# Changing a minibinder against a ribonuclease P protein, side chain by side chain

A tryptophan next to a cluster of arginines marks this helical site on the ribonuclease P protein component from Candidatus Midichloriaceae. The binder is a helical minibinder of 93 residues. All structures and binding effects described here are computed predictions, and none has been measured.

Target sequence: MTKSSVYNELLLNSNKVVGKYFVIVYKTNITKLDKKEELVNLNFGITASKKVGNAVKRNWCKRRIRLLVNQINIKDFTKTFYINIIARKFMIDKSFSLLKKDFDFCIKKITNYEKKSN

Starting binder: NIRELIKKHYDTLDRMLSKRMLEPSDVRDELKEMKKIAEELREKAKDFRGDVQEVIDELTKALKAKSVKELNEILAHLEDKSDKAFGKILASQ

Structure prediction before any mutation:
């Protein structure tokens, strides 16, 4: 399965969290829940369309999102996720701390929702 | 040349950001490479030494970071300083 194929599946049947600076589209892997000591896999895509700006601005957005993804605590997830993080134009020039605050809020919504849905 | 060094700087940054950074040492080689590139740019683009020095200063801080959280804050500033310095240099070419 290619990255493009994963993103297409994500768009067709997925859940959505809208933050100030990000739109996070995600789908859970429904085949295996919680095995004792099993590794949860997080699969990330990052989208910065021409709506956010030119190539320099799009790369800036992608780099900031990669920094945020690297800080995710995988232990907060109980199952495998496919996640596409869509940059919003409003994130441009925002401080890393503001971006992190919004990003963490979005991630918490995902983890809290999935716990309730179990 | 100057354009090639700037391209190499961003290529190295992107390669580093594509890694899983479990500890700051995971990207130590990339940070050292970027610092050498920035030092060479400082010598070649003397009219912009001050702006390039700000890039070098962030790379020096990044090499001393004690956690990935601290490193990520520094890397965000590093990109901003890089965009400012190298944007000016490219505009002057």
């Amino acid at each position: 399965m290619t990255k493009s194929s994963v993103y297409n599946e994500l768009l067709l049947n997925s859940n959505k969290v809208v933050g100030k600076y990000f739109v996070i589209v995600y789908k859970t892997n429904i085949t295996k829940l919680d095995k004792k000591e099993e590794l949860v896999n997080l699969n990330f895509g990052i989208t910065a369309s021409k709506k956010v700006g030119n190539a320099v601005k799009r790369n800036w957005c992608k780099r900031r999102i990669r920094l945020l993804v690297n800080q995710i605590n995988i232990k907060d997830f109980t199952k495998t996720f496919y996640i596409n993080i869509i940059a919003r134009k409003f994130m441009i020039d925002k401080s890393f701390s503001l971006l992190k605050k919004d990003f963490d809020f979005c991630i918490k919504k995902i983890t809290n929702y999935e716990k309730k849905s179990n | 040349n100057i354009r090639e060094l700037i391209k190499k700087h961003y290529d190295t940054l992107d390669r580093m950001l594509s890694k899983r950074m479990l500890e700051p040492s995971d990207v130590r080689d990339e940070l050292k490479e970027m610092k050498k590139i920035a030092e060479e740019l400082r010598e070649k683009a003397k009219d912009f030494r001050g702006d390039v020095q700000e890039v070098i200063d962030e790379l020096t801080k990044a090499l001393k970071a004690k956690s990935v959280k601290e490193l990520n804050e520094i890397l965000a500033h590093l990109e901003d300083k890089s965009d400012k310095a190298f944007g000016k240099i490219l505009a002057s070419q």

The target's site comprises W60, R63, R64, R66, L67, N70, Q71 and F96. Any other residue I name is the binder's unless I say otherwise. At the start, helix 1 presents L13, D14 and L17, all of which meet R63, while helix 4 runs from N72, near Q71 and F96, to D80, near W60 and R64. Each candidate is built from the best design so far, the parent, and compared with it.

## Y10→F

Y10, in helix 1, only grazes R63. Removing its hydroxyl is predicted to be very harmful. The candidate cannot be placed reliably on the target, and such a faint original contact does not explain so large a loss.

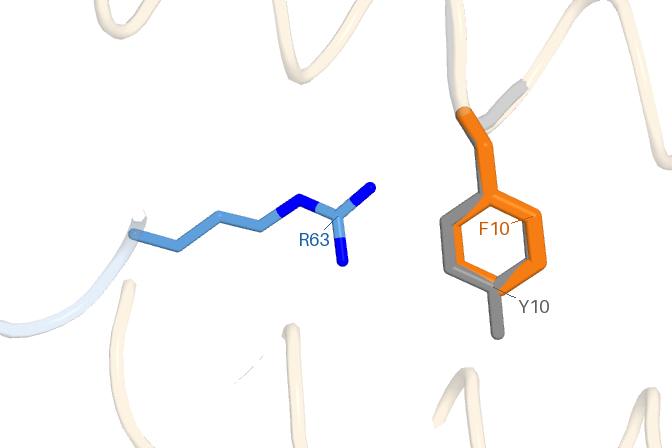
Y10→F near R63, with the candidate laid onto the parent's pose, the old side chain in gray, the new one in orange and the target in blue. Only one of the repeated predictions is pictured each time, with dashes for its possible hydrogen bonds; only those that persist from model to model count as bonds in the text.

## V68→K

V68 sits in helix 4 without any lasting target contact. With lysine there, predicted affinity decreases sharply. K68 reaches N70 and hydrogen-bonds to its backbone, but the E73–F96, A76–R64 and E79–W60 packing disappears. The new bond may come at the cost of how helix 4 sits, and extra positive charge is a doubtful match for an arginine-rich site.

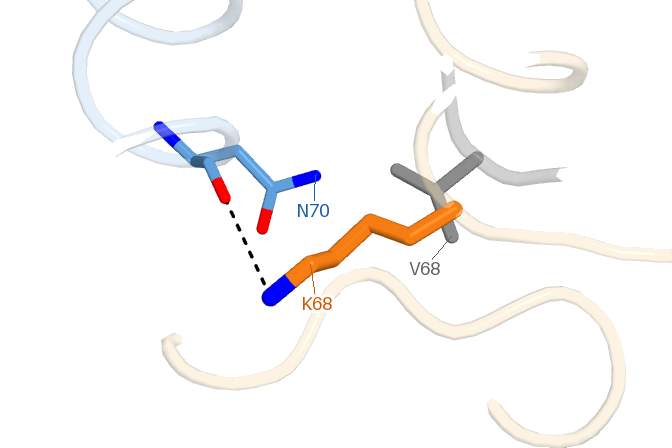
V68→K beside the target's N70.

## E79→Y

E79, in helix 4, lies against W60 and R63 and forms salt bridges with R63 and R64. Tyrosine is predicted to be strongly harmful. Y79 rests on R63, R64 and L67, and D83 picks up a salt bridge to R64, but the L17–L67 and E73–F96 contacts go, as does N72's hydrogen bond to the L67 backbone. A rigid ring may be awkward to accommodate here.

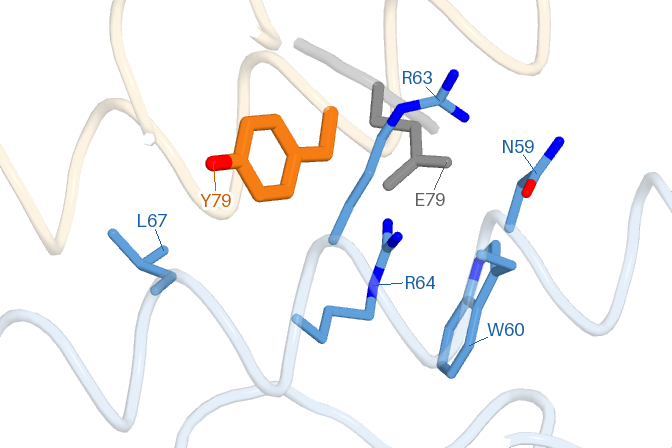
E79→Y among the target's W60, R63, R64 and L67.

## H77→N

H77 is in helix 4 but does not consistently touch the target. Asparagine leaves predicted affinity about the same. N77 stays out of the interface too, which probably explains the indifference. The starting design remains the parent.

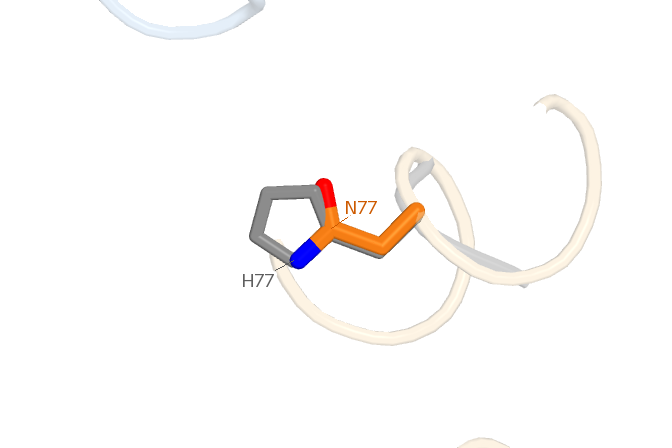
H77→N, with no target residue close enough to draw.

## D83→Y

D83, further along helix 4, just brushes W60. Predicted affinity decreases steeply on changing it to tyrosine. Y83 does settle against W60, but N72 loses L67 and E73 loses F96. Pairing aromatic rings looks attractive, yet the added bulk seems to unseat the earlier part of the helix.

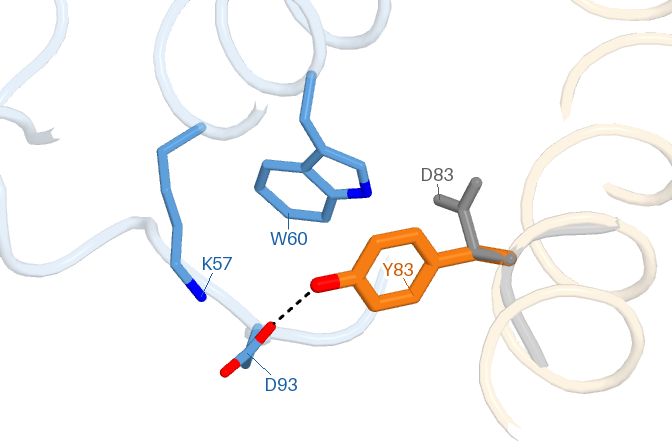
D83→Y near the target's K57, W60 and D93, with the parent laid onto the new pose.

## L13→V, L17→K, K19→E and E73→Q

In helix 1, L13 touches R63, and L17 touches R63, R66 and L67. K19, in the following loop, skims N70, while E73 in helix 4 rests on F96. Together the changes are predicted to be very harmful, and no dependable binding arrangement emerges. Lysine at 17 is a suspect because it brings positive charge up to arginines, but its effect is not isolated.

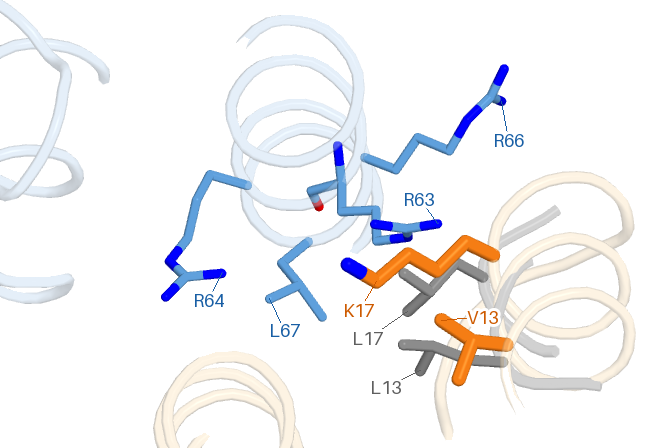
L17→K and L13→V near the target's R63, R64, R66 and L67, with the candidate laid onto the parent's pose.

## Y10→L, L17→F, E73→L and A76→I

Y10 grazes R63, L17 spans R63, R66 and L67, and E73 meets F96. A76, in helix 4, nestles against R64 and F96, and its backbone hydrogen-bonds to R64. This set brings a large decrease in predicted affinity. The model finds no convincing placement; crowding at 17 or 76 is plausible, though any of the changes could be responsible.

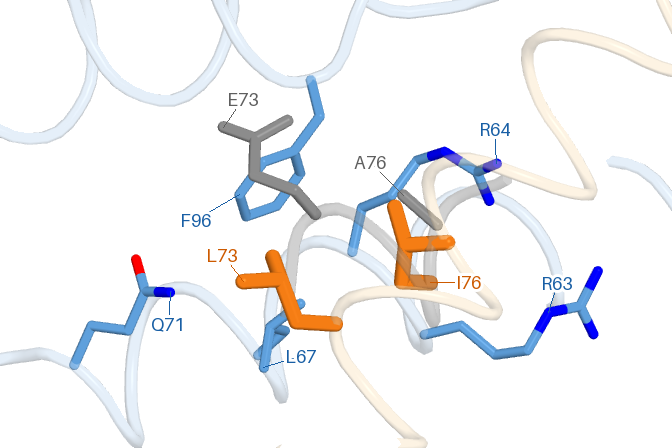
A76→I and E73→L facing the target's R64, L67 and F96.

## E79→M

Here methionine replaces the glutamate that touches W60 and pairs with R63 and R64. Predicted affinity increases greatly, and this candidate becomes the parent. M79 lies along R63, R64 and L67. Y10 closes onto R63, loop residue L22 meets N70, and D83 forms a salt bridge with R64, while the L13–R63 and E73–F96 contacts and N72's hydrogen bond to L67 are lost.

Arginine has a hydrocarbon stem below its charged tip, and these stems together with L67 probably offer a greasy surface. Tyrosine touches the same residues with the opposite outcome, so the contacts alone don't explain the gain. My inference is that a flexible nonpolar chain fits where a stiff ring does not.

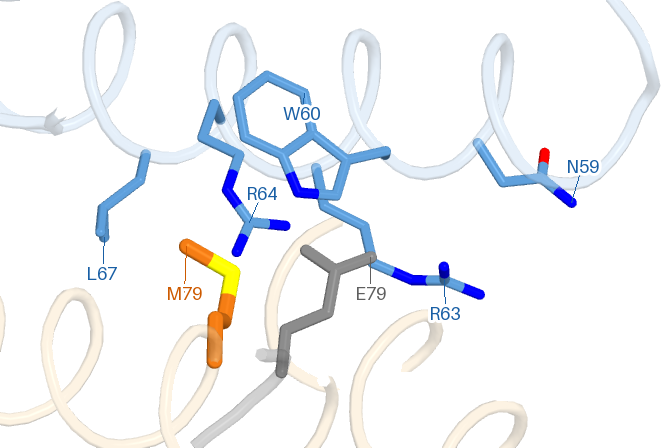
E79→M among the target's W60, R63, R64 and L67.

## A76→M

In the new parent, A76 touches F96. Lengthening it to methionine is predicted to be harmful. M76 keeps F96 and adds R64 and L67, so extra contact is no guarantee of improvement. The gap between helix and target may simply suit something more compact.

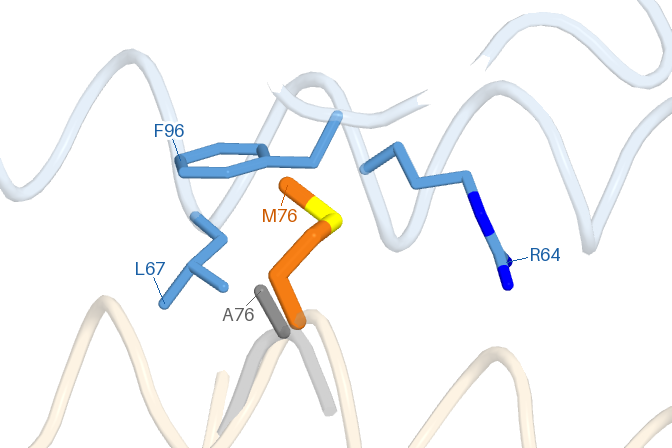
A76→M beside the target's R64, L67 and F96.

## L75→I

L75, in helix 4, leans on L67. The switch to isoleucine is predicted to be harmless, with no clear gain, so the parent keeps leucine. I75 holds the same contact, suggesting that either branched hydrocarbon can cover this spot.

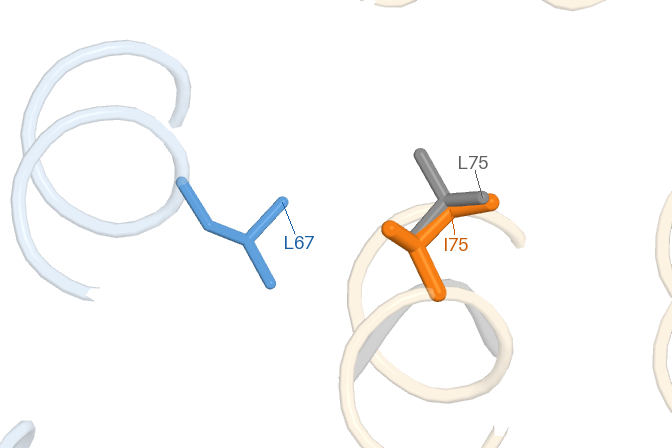
L75→I against the target's L67.

## L17→F, K19→R, R20→F and N72→D

L17 now contacts R63 and R66, K19 skims N70, and loop residue R20 hydrogen-bonds to the backbone of the target's L42. N72, in helix 4, touches L67 and Q71. Predicted affinity decreases substantially for the combination. F17 trades R63 for L67, and F20 gives up the hydrogen bond to reach the target's F44, V69 and I74. R19 and D72 keep their predecessors' contacts. The new hydrophobic surface apparently fails to offset the costs, which cannot be assigned to one change.

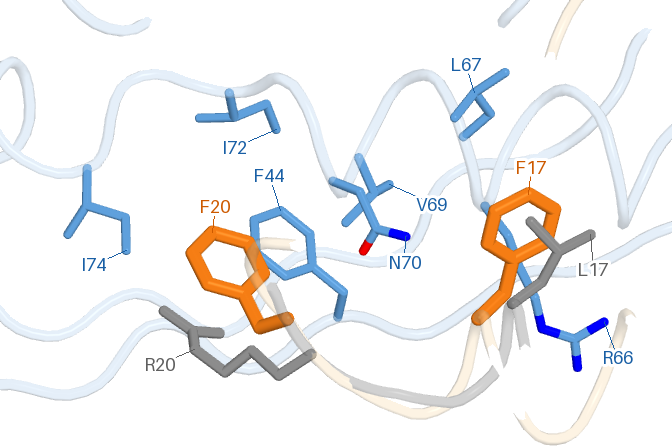
L17→F and R20→F near the target's F44, R66, L67, V69 and I74.

## Y10→R, K19→H, R20→S and A76→P

Y10 rests on R63, K19 is at the fringe of N70, R20 bonds to the target's L42 backbone, and A76 meets F96. The set is predicted to be harmless overall and is not carried forward. R10 stays against R63 despite their like charges, H19 and S20 only brush N70, and P76 touches both L67 and F96. The N72–L67 and M79–R63 contacts drop out. Gains and losses may cancel, but neither Y10 nor R20's hydrogen bond looks indispensable in this combination.

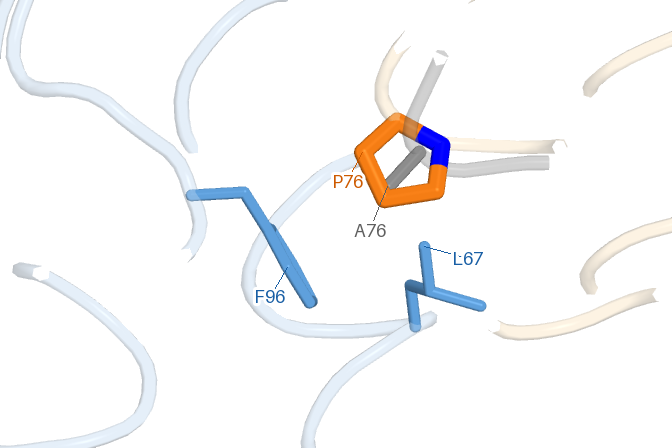
A76→P beside the target's L67 and F96.

## Y10→Q, R20→W, L22→N and N72→E

The parent has Y10 on R63, R20 bonded to the target's L42 backbone, L22 on N70, and N72 against L67 and Q71. These changes are predicted to be strongly harmful. W20 reaches the target's V69, N70 and I74, and both E72 and the M21 backbone hydrogen-bond to N70. However, Q10 hardly reaches R63 and N22 loses its hold. That lost packing might outweigh the new bonds, though the changes cannot be separated.

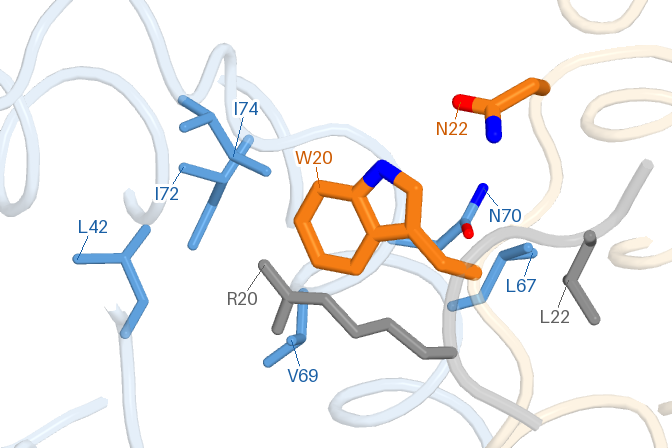
R20→W and L22→N near the target's L42, V69, N70 and I74.

## H9→F, M21→Q, M79→L and L90→A

H9 in helix 1 and L90 in helix 4 make no persistent target contact, and M21 in the loop just grazes N70. M79 lies on R63, R64 and L67. The combination is predicted to be helpful and becomes the parent. L79 keeps R63 and R64, though both it and N72 let go of L67, while F9, Q21 and A90 stay clear of the target. Leucine is a tempting explanation, being helix-friendly and less floppy than methionine, but the other changes could act through the binder's own fold and may share the credit.

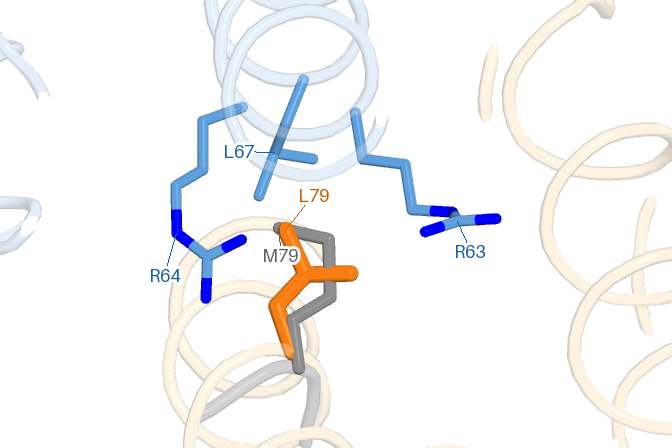
M79→L beside the target's R63, R64 and L67.

## L79→F

L79 sits against R63 and R64. With phenylalanine in its place, predicted affinity decreases. F79 adds L67, L13 returns to R63, and the backbones of L17 and K19 hydrogen-bond to R66, while L17's backbone bond to N70 is lost. As with tyrosine, a ring here appears to make the interface resettle less favorably.

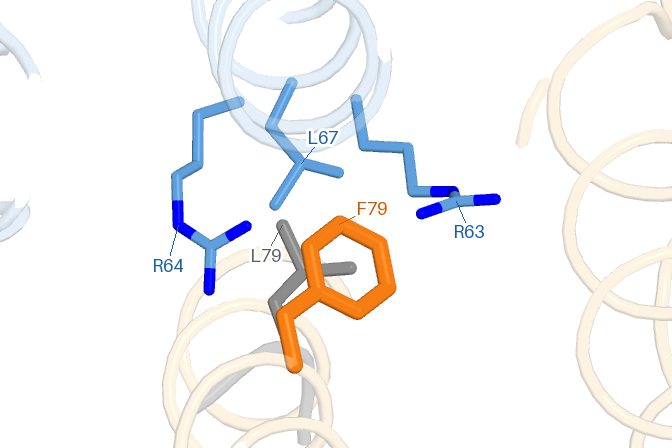
L79→F among the target's R63, R64 and L67.

## L17→W

L17 touches R63 and R66, and its backbone hydrogen-bonds to N70. Tryptophan is predicted to be harmful. W17 retains only R66, so the broad indole probably cannot sit where leucine lies between the arginines.

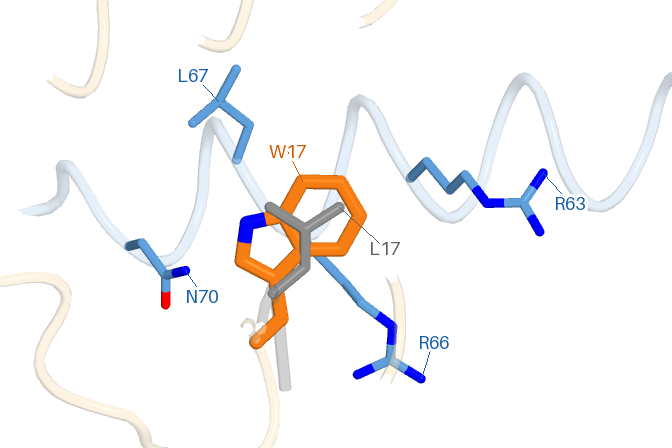
L17→W near the target's R63, R66, L67 and N70.

## K19→T

K19 makes only glancing contact with N70 from the loop. Predicted affinity is essentially unchanged with threonine, and the parent keeps lysine. T19 is just as peripheral, so this side chain likely contributes little.

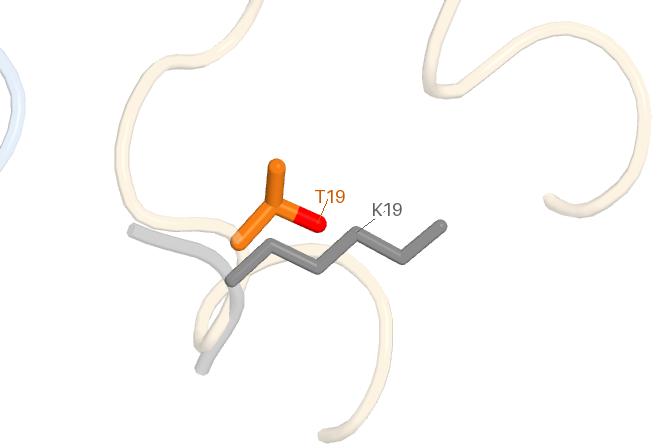
K19→T, with no target residue near enough to show.

## D83→W

In this parent, D83 forms a salt bridge with R64. Changing it to tryptophan causes a large decrease in predicted affinity, and the binder's position on the target becomes uncertain. Losing the charge pair may matter, but tyrosine was also predicted to be harmful before that pair existed, so bulk is probably part of the problem.

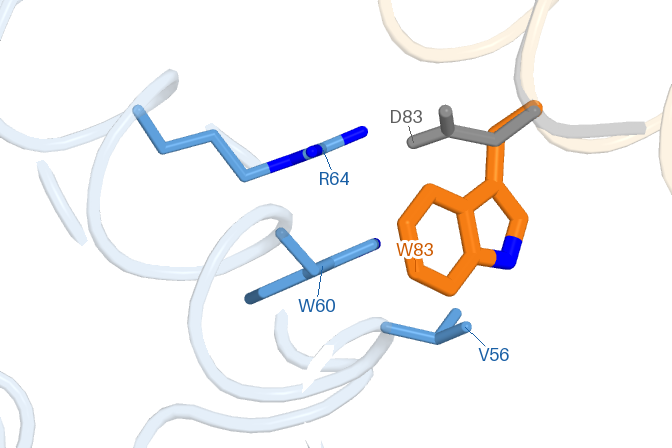
D83→W near the target's V56, W60 and R64, with the candidate laid onto the parent's pose.

## L17→A, S18→G, R20→L and N72→Q

L17 contacts R63, R66 and N70, and S18, also in helix 1, brushes R66. R20 now only skims N70, and N72 rests on Q71. Predicted affinity decreases with this set. A17 scarcely reaches R66 and N70, G18 loses contact, L20 only grazes the target's V69 and N70, and L22 leaves N70. Q72 keeps Q71 and bonds to the N70 backbone, while L79 gains L67 and D83 gains W60. A looser grip by helix 1 and the loop is a reasonable guess, though no single change is isolated.

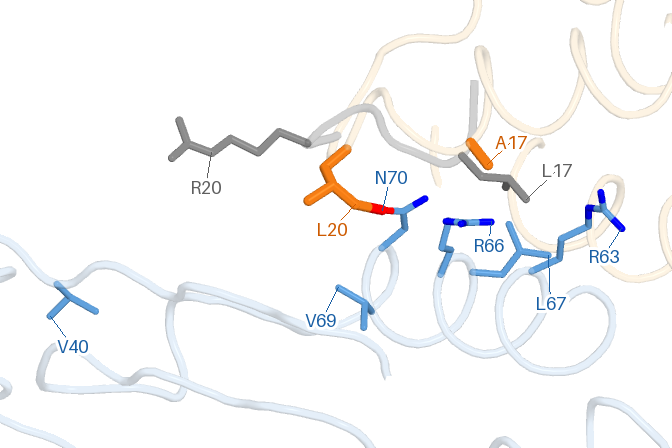
L17→A and R20→L near the target's R63, R66, V69 and N70.

## What this target wants from a binder

The best design carries H9→F, M21→Q, E79→L and L90→A relative to the start. Its predicted affinity is much higher, and its interface is modelled with confidence.

Final binder: NIRELIKKFYDTLDRMLSKRQLEPSDVRDELKEMKKIAEELREKAKDFRGDVQEVIDELTKALKAKSVKELNEILAHLLDKSDKAFGKIAASQ

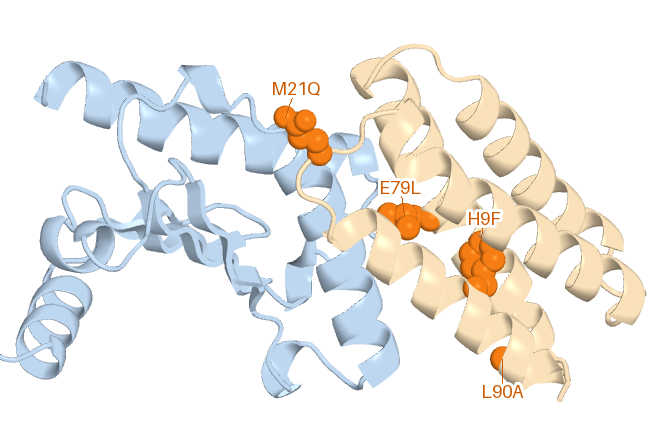
The final complex, with the target in pale blue, the binder in pale orange and side chains that differ from the start as orange spheres.

The predictions favor treating the target's arginines as both greasy stems and charged tips. Position 79 does best with a nonpolar, non-aromatic chain, methionine or leucine, lying along R63 and R64. Acids supply the charge pairing around it: D14 with R63, and D80 and D83 with R64. D14 and D80 are never varied, so their value is inferred from contacts alone.

In helix 1, the predictions favor leucine at 17 against R63 and R66, and tyrosine over phenylalanine at 10, although arginine is tolerated there in one combination. L22 and N72 cover N70 and Q71. Position 75 accepts leucine or isoleucine against L67, and position 76 appears to need a compact residue against F96. Positions 19 and 77 tolerate the polar replacements tried.

The changes to avoid, going by these predictions, are aromatic rings at 17, 79 and 83, a long chain at 76, and lysine at 68. Several of them add contacts while predicted affinity decreases, so the target seems to favor side chains that fit the available space and leave their neighbors well seated.